# Fitting a minibinder to type III pantothenate kinase

How do you cover a greasy helix without stranding the charges beside it? That is the problem at this site on type III pantothenate kinase from Alphaproteobacteria. Methionine, leucine and phenylalanine offer a nonpolar surface, while nearby aspartates need water or a polar partner. We approach it with an 85-residue helical minibinder. All structures and binding effects here are computed, and none is measured.

The target sequence: MQTDDPAQVGADRLVNAVAVAAAGDVPAIILDFGTATTFDVVRPAAPDGDVLAIYAGGVIAPGVYCSVKALVAAAAKLPSLAVDKFEPNLPVLGTSTQSAMKSGVLWGYVGLIDGLLTRLKAERGMAEAVVIGTGGMASLFAPHIEAIDKVDSALTMNGLRIIFDRNKG

The starting binder: MKLSKEGSIKRLKELIEQFEATEDEKEKKRLFKQITRVLAEMMDMPKDYFENEEFQKLFKSGNQNHFIEKVKNYLEVQEEELKNQ

Predicted starting complex, target first:
Amino acid sequence: MQTDDPAQVGADRLVNAVAVAAAGDVPAIILDFGTATTFDVVRPAAPDGDVLAIYAGGVIAPGVYCSVKALVAAAAKLPSLAVDKFEPNLPVLGTSTQSAMKSGVLWGYVGLIDGLLTRLKAERGMAEAVVIGTGGMASLFAPHIEAIDKVDSALTMNGLRIIFDRNKG
Amino acid sequence: MKLSKEGSIKRLKELIEQFEATEDEKEKKRLFKQITRVLAEMMDMPKDYFENEEFQKLFKSGNQNHFIEKVKNYLEVQEEELKNQ
């Protein structure tokens, strides 16, 4: 693991990196739509080493539900908002409080993800990175984010299985 | 006795529903242990695999809900695979 502070990296993010490396999807950006939305960069290992891939670091952004909660909490007059659907033709310009909130959360989140993916792909050696979506909201957002190459909701559990197999004694 | 894949999915869903429905911390802890044991068995791992120190690192200060969400995502994939058999 090659980060500035390995103790700050959650074990589940490292497990995801193992799964991606085992599938040969390296270099990769793992986009996990969980409680937080995380971006994790996995690079190829040096050719002369025994390690196939390196966890290079990542980005932590607010999760979709956390963002909704924060928006509602910030203003006394805003209603609650459900974000369980994302229509293909959702208008960006809201004409009611609720449609304005829905647009800001959903389209704003697409913009957040697109912006971070663009910047991460500009990192050295990452232009051809495979972007893998995982987590509960991945299927909701993937149709609106061209940069996501595939969705794998079992990524973490598959990674746990791989780690178990490698440590089988 | 080892459950079938379909049986394990059904059992995990039942346990997860009970886990999410209770506010009793002792009951949540008991249910979580049951969930990890059924999951380990379903994945062909030792029943107590998720009780070891490596698994404990996945619980950042006891974040059991985070792990349960990962299990739910996995179960959705496993169910879809059964439909396509």

At the outset, binder L39, M43, F67 and Y74 surround target M157, and a binder loop carrying M45, P46 and Y49 covers target F164. Binder H66 hydrogen-bonds to target D12, and binder K70 forms a salt bridge with target D32. Each mutant is built from the working design, the best so far, and judged against it.

## The hydrophobic helix and its surroundings

We begin with L to M at position 3 and F to H at position 55. Neither original residue has a steady contact with the target. The mutant is a better predicted binder and becomes the working design.

The new side chains make no steady contact either, but binder L58 moves from target A11 onto V15 and I163, and binder F50 picks up target L160. The benefit may be indirect, through the seating of helix 3, and we cannot assign it to either substitution.

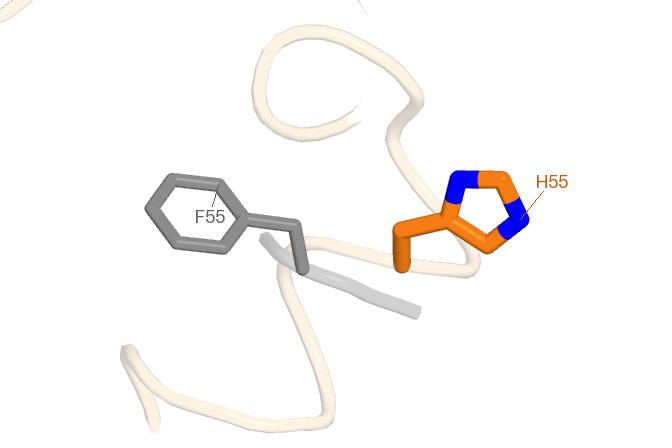
F to H at position 55, with no target residue near enough to draw; in close-ups, old side chains are gray, new ones orange and target residues blue. Dashes in these pictures mark polar contacts in a single prediction; the text goes by what most predictions agree on, which may be fewer bonds.

Now take Y to I at position 49 and H to K at position 66. The tyrosine rests against target F164, and the histidine hydrogen-bonds to target D12. This mutant is much less likely to bind, by the model, which cannot place it reliably. Isoleucine may be a poor stand-in for a broad ring, or flexible lysine for histidine; both contacts change at once.

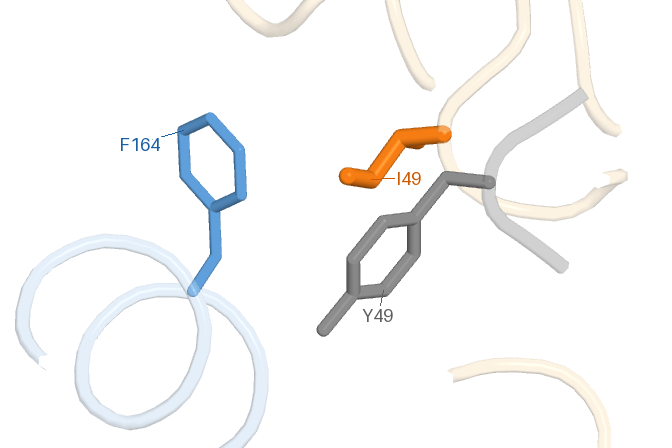
Y to I at position 49, beside target F164.

Next comes Y to L at position 49, again facing target F164, with F to M at position 67, where the ring lies on target M157. The pair is computed to be strongly unfavorable, and no dependable pose emerges. Both replacements are hydrophobic, so greasiness alone seems insufficient. Aromatic shape may matter at one or both positions.

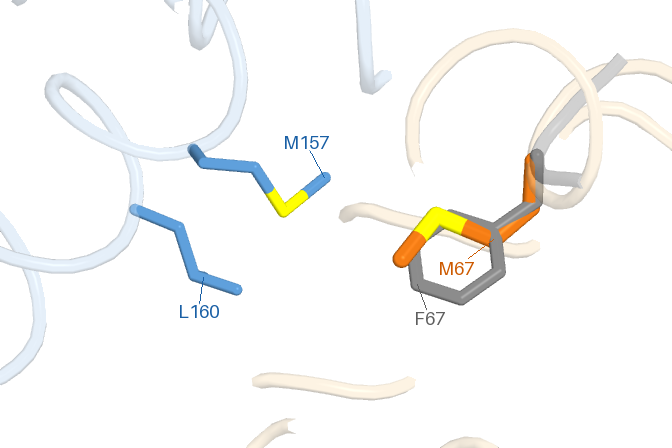
F to M at position 67, with target M157 and L160.

## The aspartates and the edges of the site

Consider L to V at position 58 and K to R at position 70. The leucine touches target V15, L160 and I163, and its backbone hydrogen-bonds to target D12. The lysine pairs with target D32 and leans on T156. The result is a poorer predicted binder.

Valine touches target A11, D12, V15 and L160, but loses I163 and the backbone bond. Arginine bridges both aspartates, yet binder H66 lets go of target D12, and binder F67 of target M157. Binder F59 and Y74 gain some packing, but the new contacts apparently do not repay the disruption.

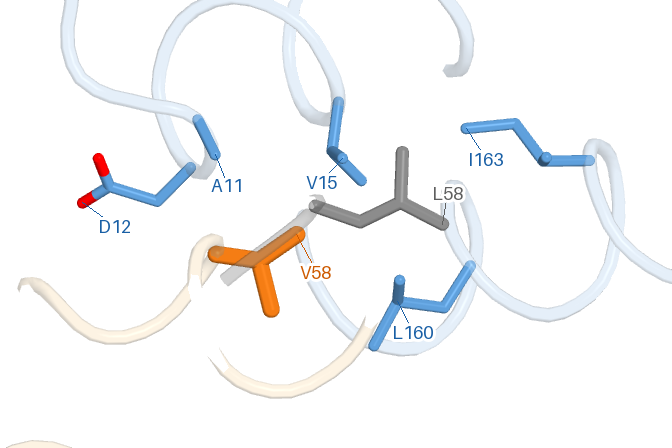
L to V at position 58, among target A11, D12, V15, L160 and I163.

What about M to A at position 45, with V to W at position 77? The methionine lies across target R161 and F164, and the valine against target S153 and A154. The model finds this mutant far less likely to bind and gives it no trustworthy placement. Alanine probably strips away packing, while tryptophan may crowd a spot that fits valine. Either could be enough.

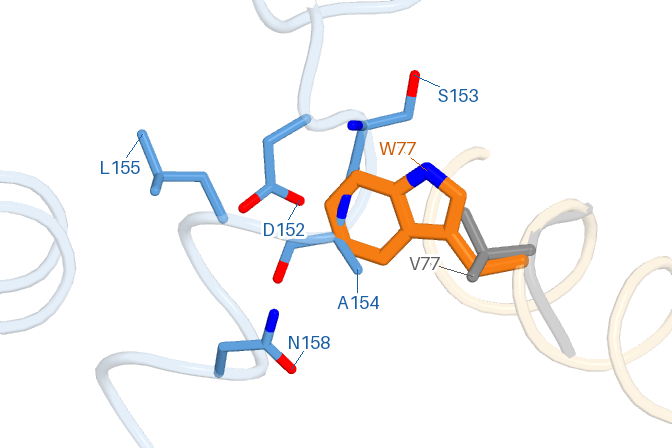
V to W at position 77, overlaid on the working design's pose, with target D152, S153, A154, L155 and N158.

We return to the ring on target F164 with Y to R at position 49, joined by S to R at position 61. The serine touches target G10 and hydrogen-bonds to D12 and the backbone of A11. This is a much poorer predicted binder, with no reliable pose.

Arginine may be too bulky for the serine's niche. And Y49 has now given way to three nonaromatic residues with the same result, which suggests that its ring matters, although another substitution accompanies it each time.

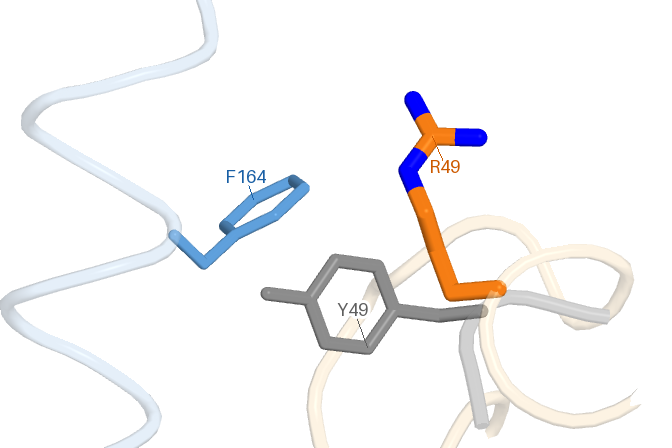
Y to R at position 49, overlaid on the working design's pose, beside target F164.

## The binder's loops and the glycine-rich rim

Here we have S to Q at position 8, F to Y at position 59 and N to Q at position 63. The phenylalanine grazes target A11, and the other two have no persistent contact. Predicted binding is essentially unchanged, so the working design stays. None of the new residues engages the target steadily, which fits a neutral result, although binder Y74 adds a contact with target A154.

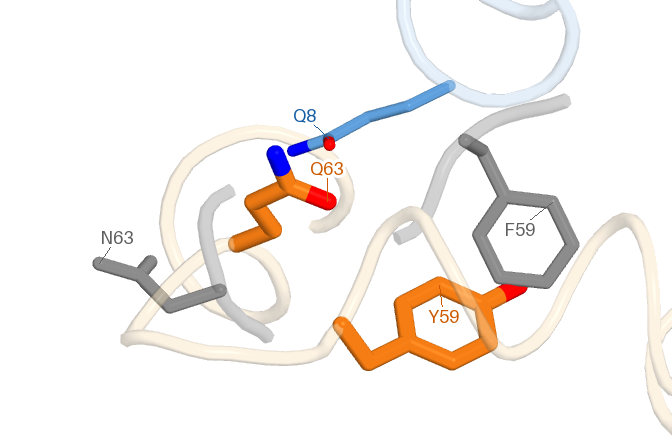
F to Y at position 59 and N to Q at position 63, with the old binder overlaid on the new pose and target Q8 drawn.

F to Y at position 59 appears again, replacing the ring that grazes target A11, now with N to G at position 73, whose asparagine sits against target S153. The combination is computed to be favorable, and we carry both substitutions forward.

Y59 makes no steady contact, and G73 only brushes target S153 and A154. Glycine usually costs helix stability, but here it may relieve crowding. The tyrosine's earlier neutral showing points toward position 73, without isolating it.

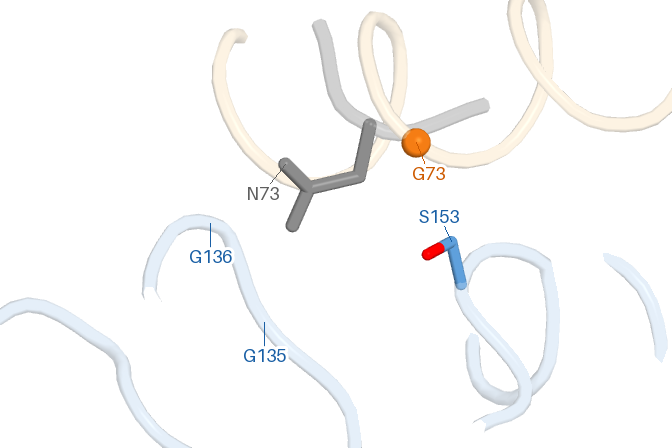
N to G at position 73, near target G135, G136 and S153.

In the other contacting loop, we try D to H at position 44 and P to R at position 46. The aspartate's backbone hydrogen-bonds to target R161, and the proline sits on target F164. By the model, this mutant is less likely to bind.

Histidine keeps the backbone bond, but arginine finds no lasting contact. The likely cost is proline's packing and its stiffening of the loop, though removing a negative charge near target R161 could contribute.

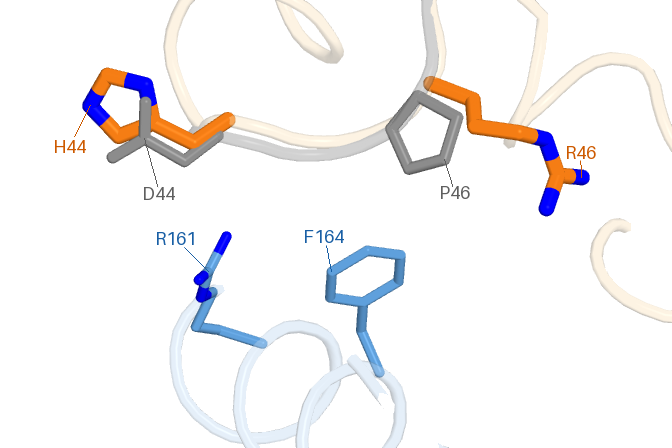
D to H at position 44 and P to R at position 46, with target R161 and F164.

The next mutant combines E to I at position 54, Y to F at position 59 and G to Q at position 73. Of the old residues, only the glycine reaches the target, lightly, at S153 and A154. The set is computed to be highly unfavorable.

I54 stays out of contact, F59 meets target L160, and Q73 presses on target G135 and S153. Meanwhile, binder L58 loses target L160 and I163. A longer side chain at 73 may prop the binder away from its seat, consistent with the gain seen with glycine, but the other substitutions could share the blame.

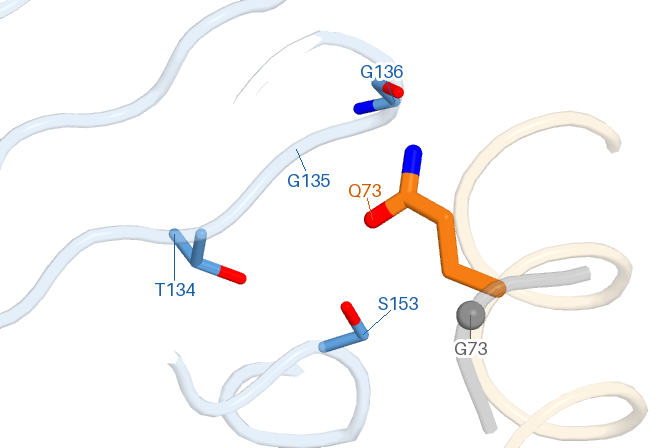
G to Q at position 73, with target T134, G135, G136 and S153.

## Helix 4 and the loop leading into it

Now we make K to R at position 13, H to Y at position 66 and E to D at position 69. The lysine has no steady target contact, the histidine bonds to target D12, and the glutamate skims target G136. This mutant is more likely to bind, by the model, and takes over as the working design.

Y66 hydrogen-bonds to target D32, and the shorter D69 to the backbone of target G136, while binder R13 stays out of contact. Binder K60 now forms a salt bridge with target D12, though binder D44 loses its backbone bond to target R161. The gain plausibly comes from the reorganized polar network as a whole.

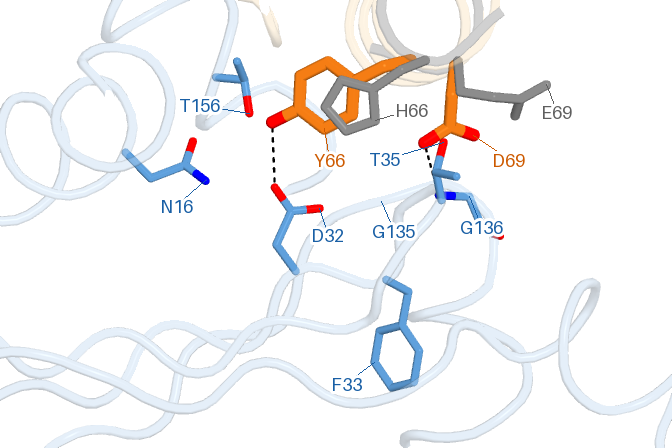
H to Y at position 66 and E to D at position 69, with target N16, D32, F33, T35, G135, G136 and T156.

Take E to D at position 20 with V to M at position 71. The glutamate has no regular target contact, and the valine only just reaches target M157. We get a far poorer predicted binder that the model cannot confidently position. Such slight contacts do not explain it. Methionine might crowd its neighbors, or aspartate might weaken helix 1.

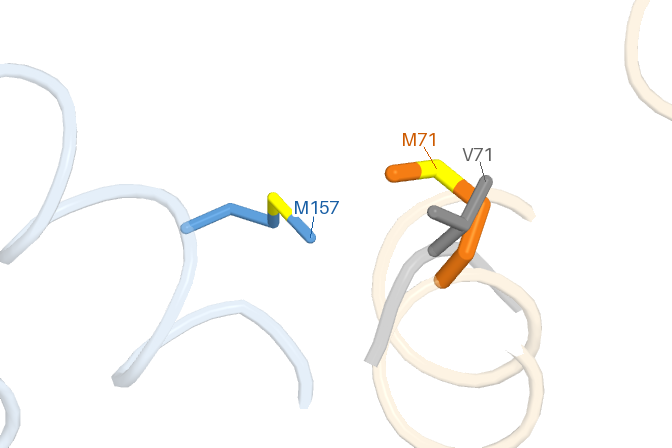
V to M at position 71, overlaid on the working design's pose, beside target M157.

Then come K to P at position 60, where lysine lies against target D12 in a salt bridge, and N to Q at position 63, which grazes target T35. The pair is computed to be unfavorable. Glutamine keeps the same light touch, but proline scarcely reaches target D12. Losing the charge pair is the simplest explanation, perhaps compounded by proline's backbone restrictions.

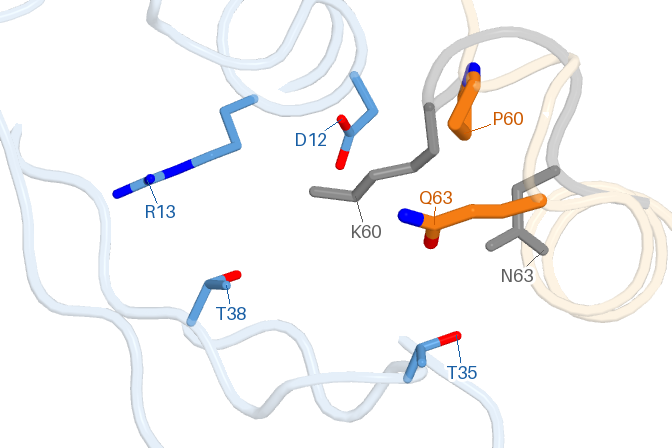
K to P at position 60 and N to Q at position 63, with target D12, R13, T35 and T38.

Another mutant brings Q to I at position 64, N to D at position 65 and V to M at position 71. Only the valine has even a slight hold on the target, at M157. The model rates it much less likely to bind and finds no convincing pose. The recurrence of M71 raises suspicion, though the other substitutions might disturb the start of helix 4.

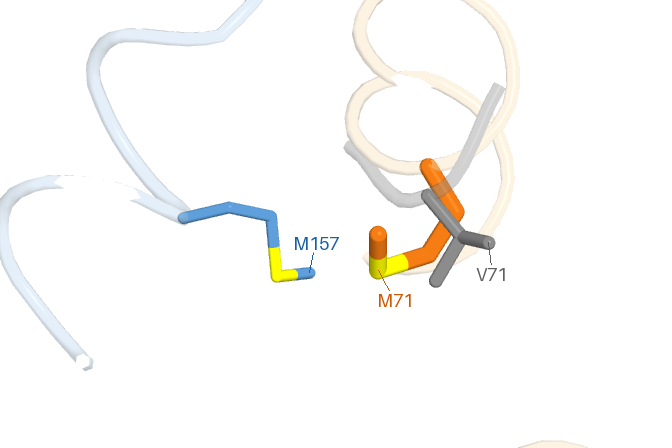
V to M at position 71, laid onto the working design's pose, with target M157.

Now combine N to Q at position 63, F to V at position 67 and V to M at position 71. The asparagine skims target T35, the phenylalanine rests on target M157, and the valine brushes that same methionine. This is a much poorer predicted binder.

Q63 still grazes target T35. M71 now lies on target M157, but V67 loses contact and the pose shifts. Binder F50 and Y59 gain packing on target M157 and L160 respectively, while binder K57 and K60 both release target D12. Moving bulk from 67 to 71 seems to unseat the binder.

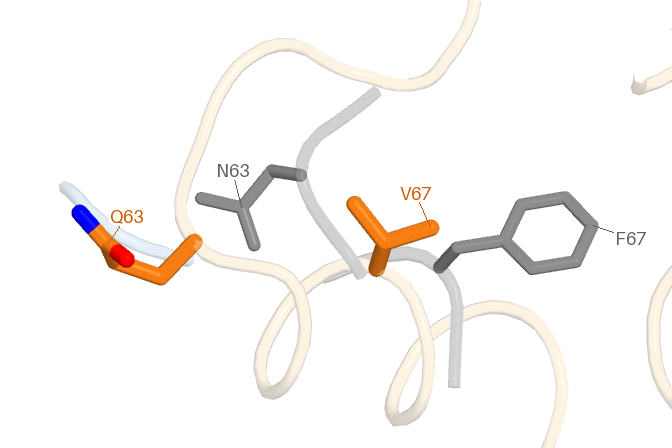
N to Q at position 63 and F to V at position 67, with the old binder overlaid on the new pose and no target residue near enough to draw.

## The interface as a whole

The best design is the working design that introduced Y66. It carries M3, R13, H55, Y59, Y66, D69 and G73, and is a far better predicted binder than the start, with a confidently modelled interface.

Its sequence: MKMSKEGSIKRLRELIEQFEATEDEKEKKRLFKQITRVLAEMMDMPKDYFENEEHQKLYKSGNQNYFIDKVKGYLEVQEEELKNQ

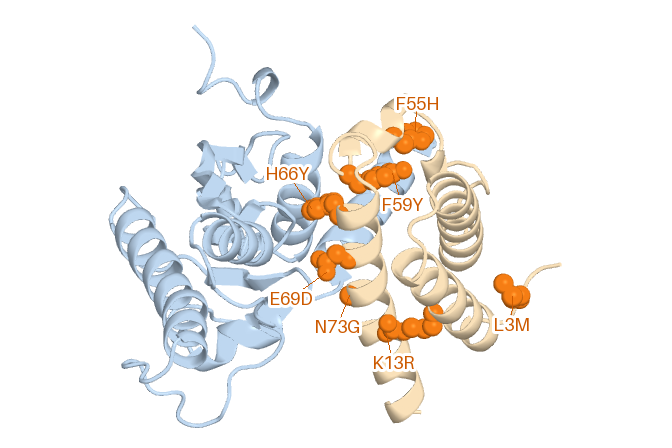
The final complex, with the target pale blue, the binder pale orange and side chains that differ from the start as orange spheres.

So what does this target want? Because substitutions come in groups, the lessons for single positions are inferences. The predictions favor a fitted hydrophobic center: binder L39, M43, F67 and Y74 around target M157, binder M45, P46 and an aromatic Y49 over target F164, and binder L58 reaching target V15, L160 and I163.

Around that center, they favor polar partners of the right length. Target D12 takes a positive charge from binder K60 and a backbone bond from binder K57. Target D32 takes binder K70 and the hydroxyl of Y66, and the backbone of target G136 takes a short acid at binder position 69.

They favor small residues where helix 4 passes close, with glycine at 73 and valine at 71 and 77. Avoid adding bulk there or at binder S61, giving up the rings at 49 and 67, or accepting a new contact that displaces the established ones.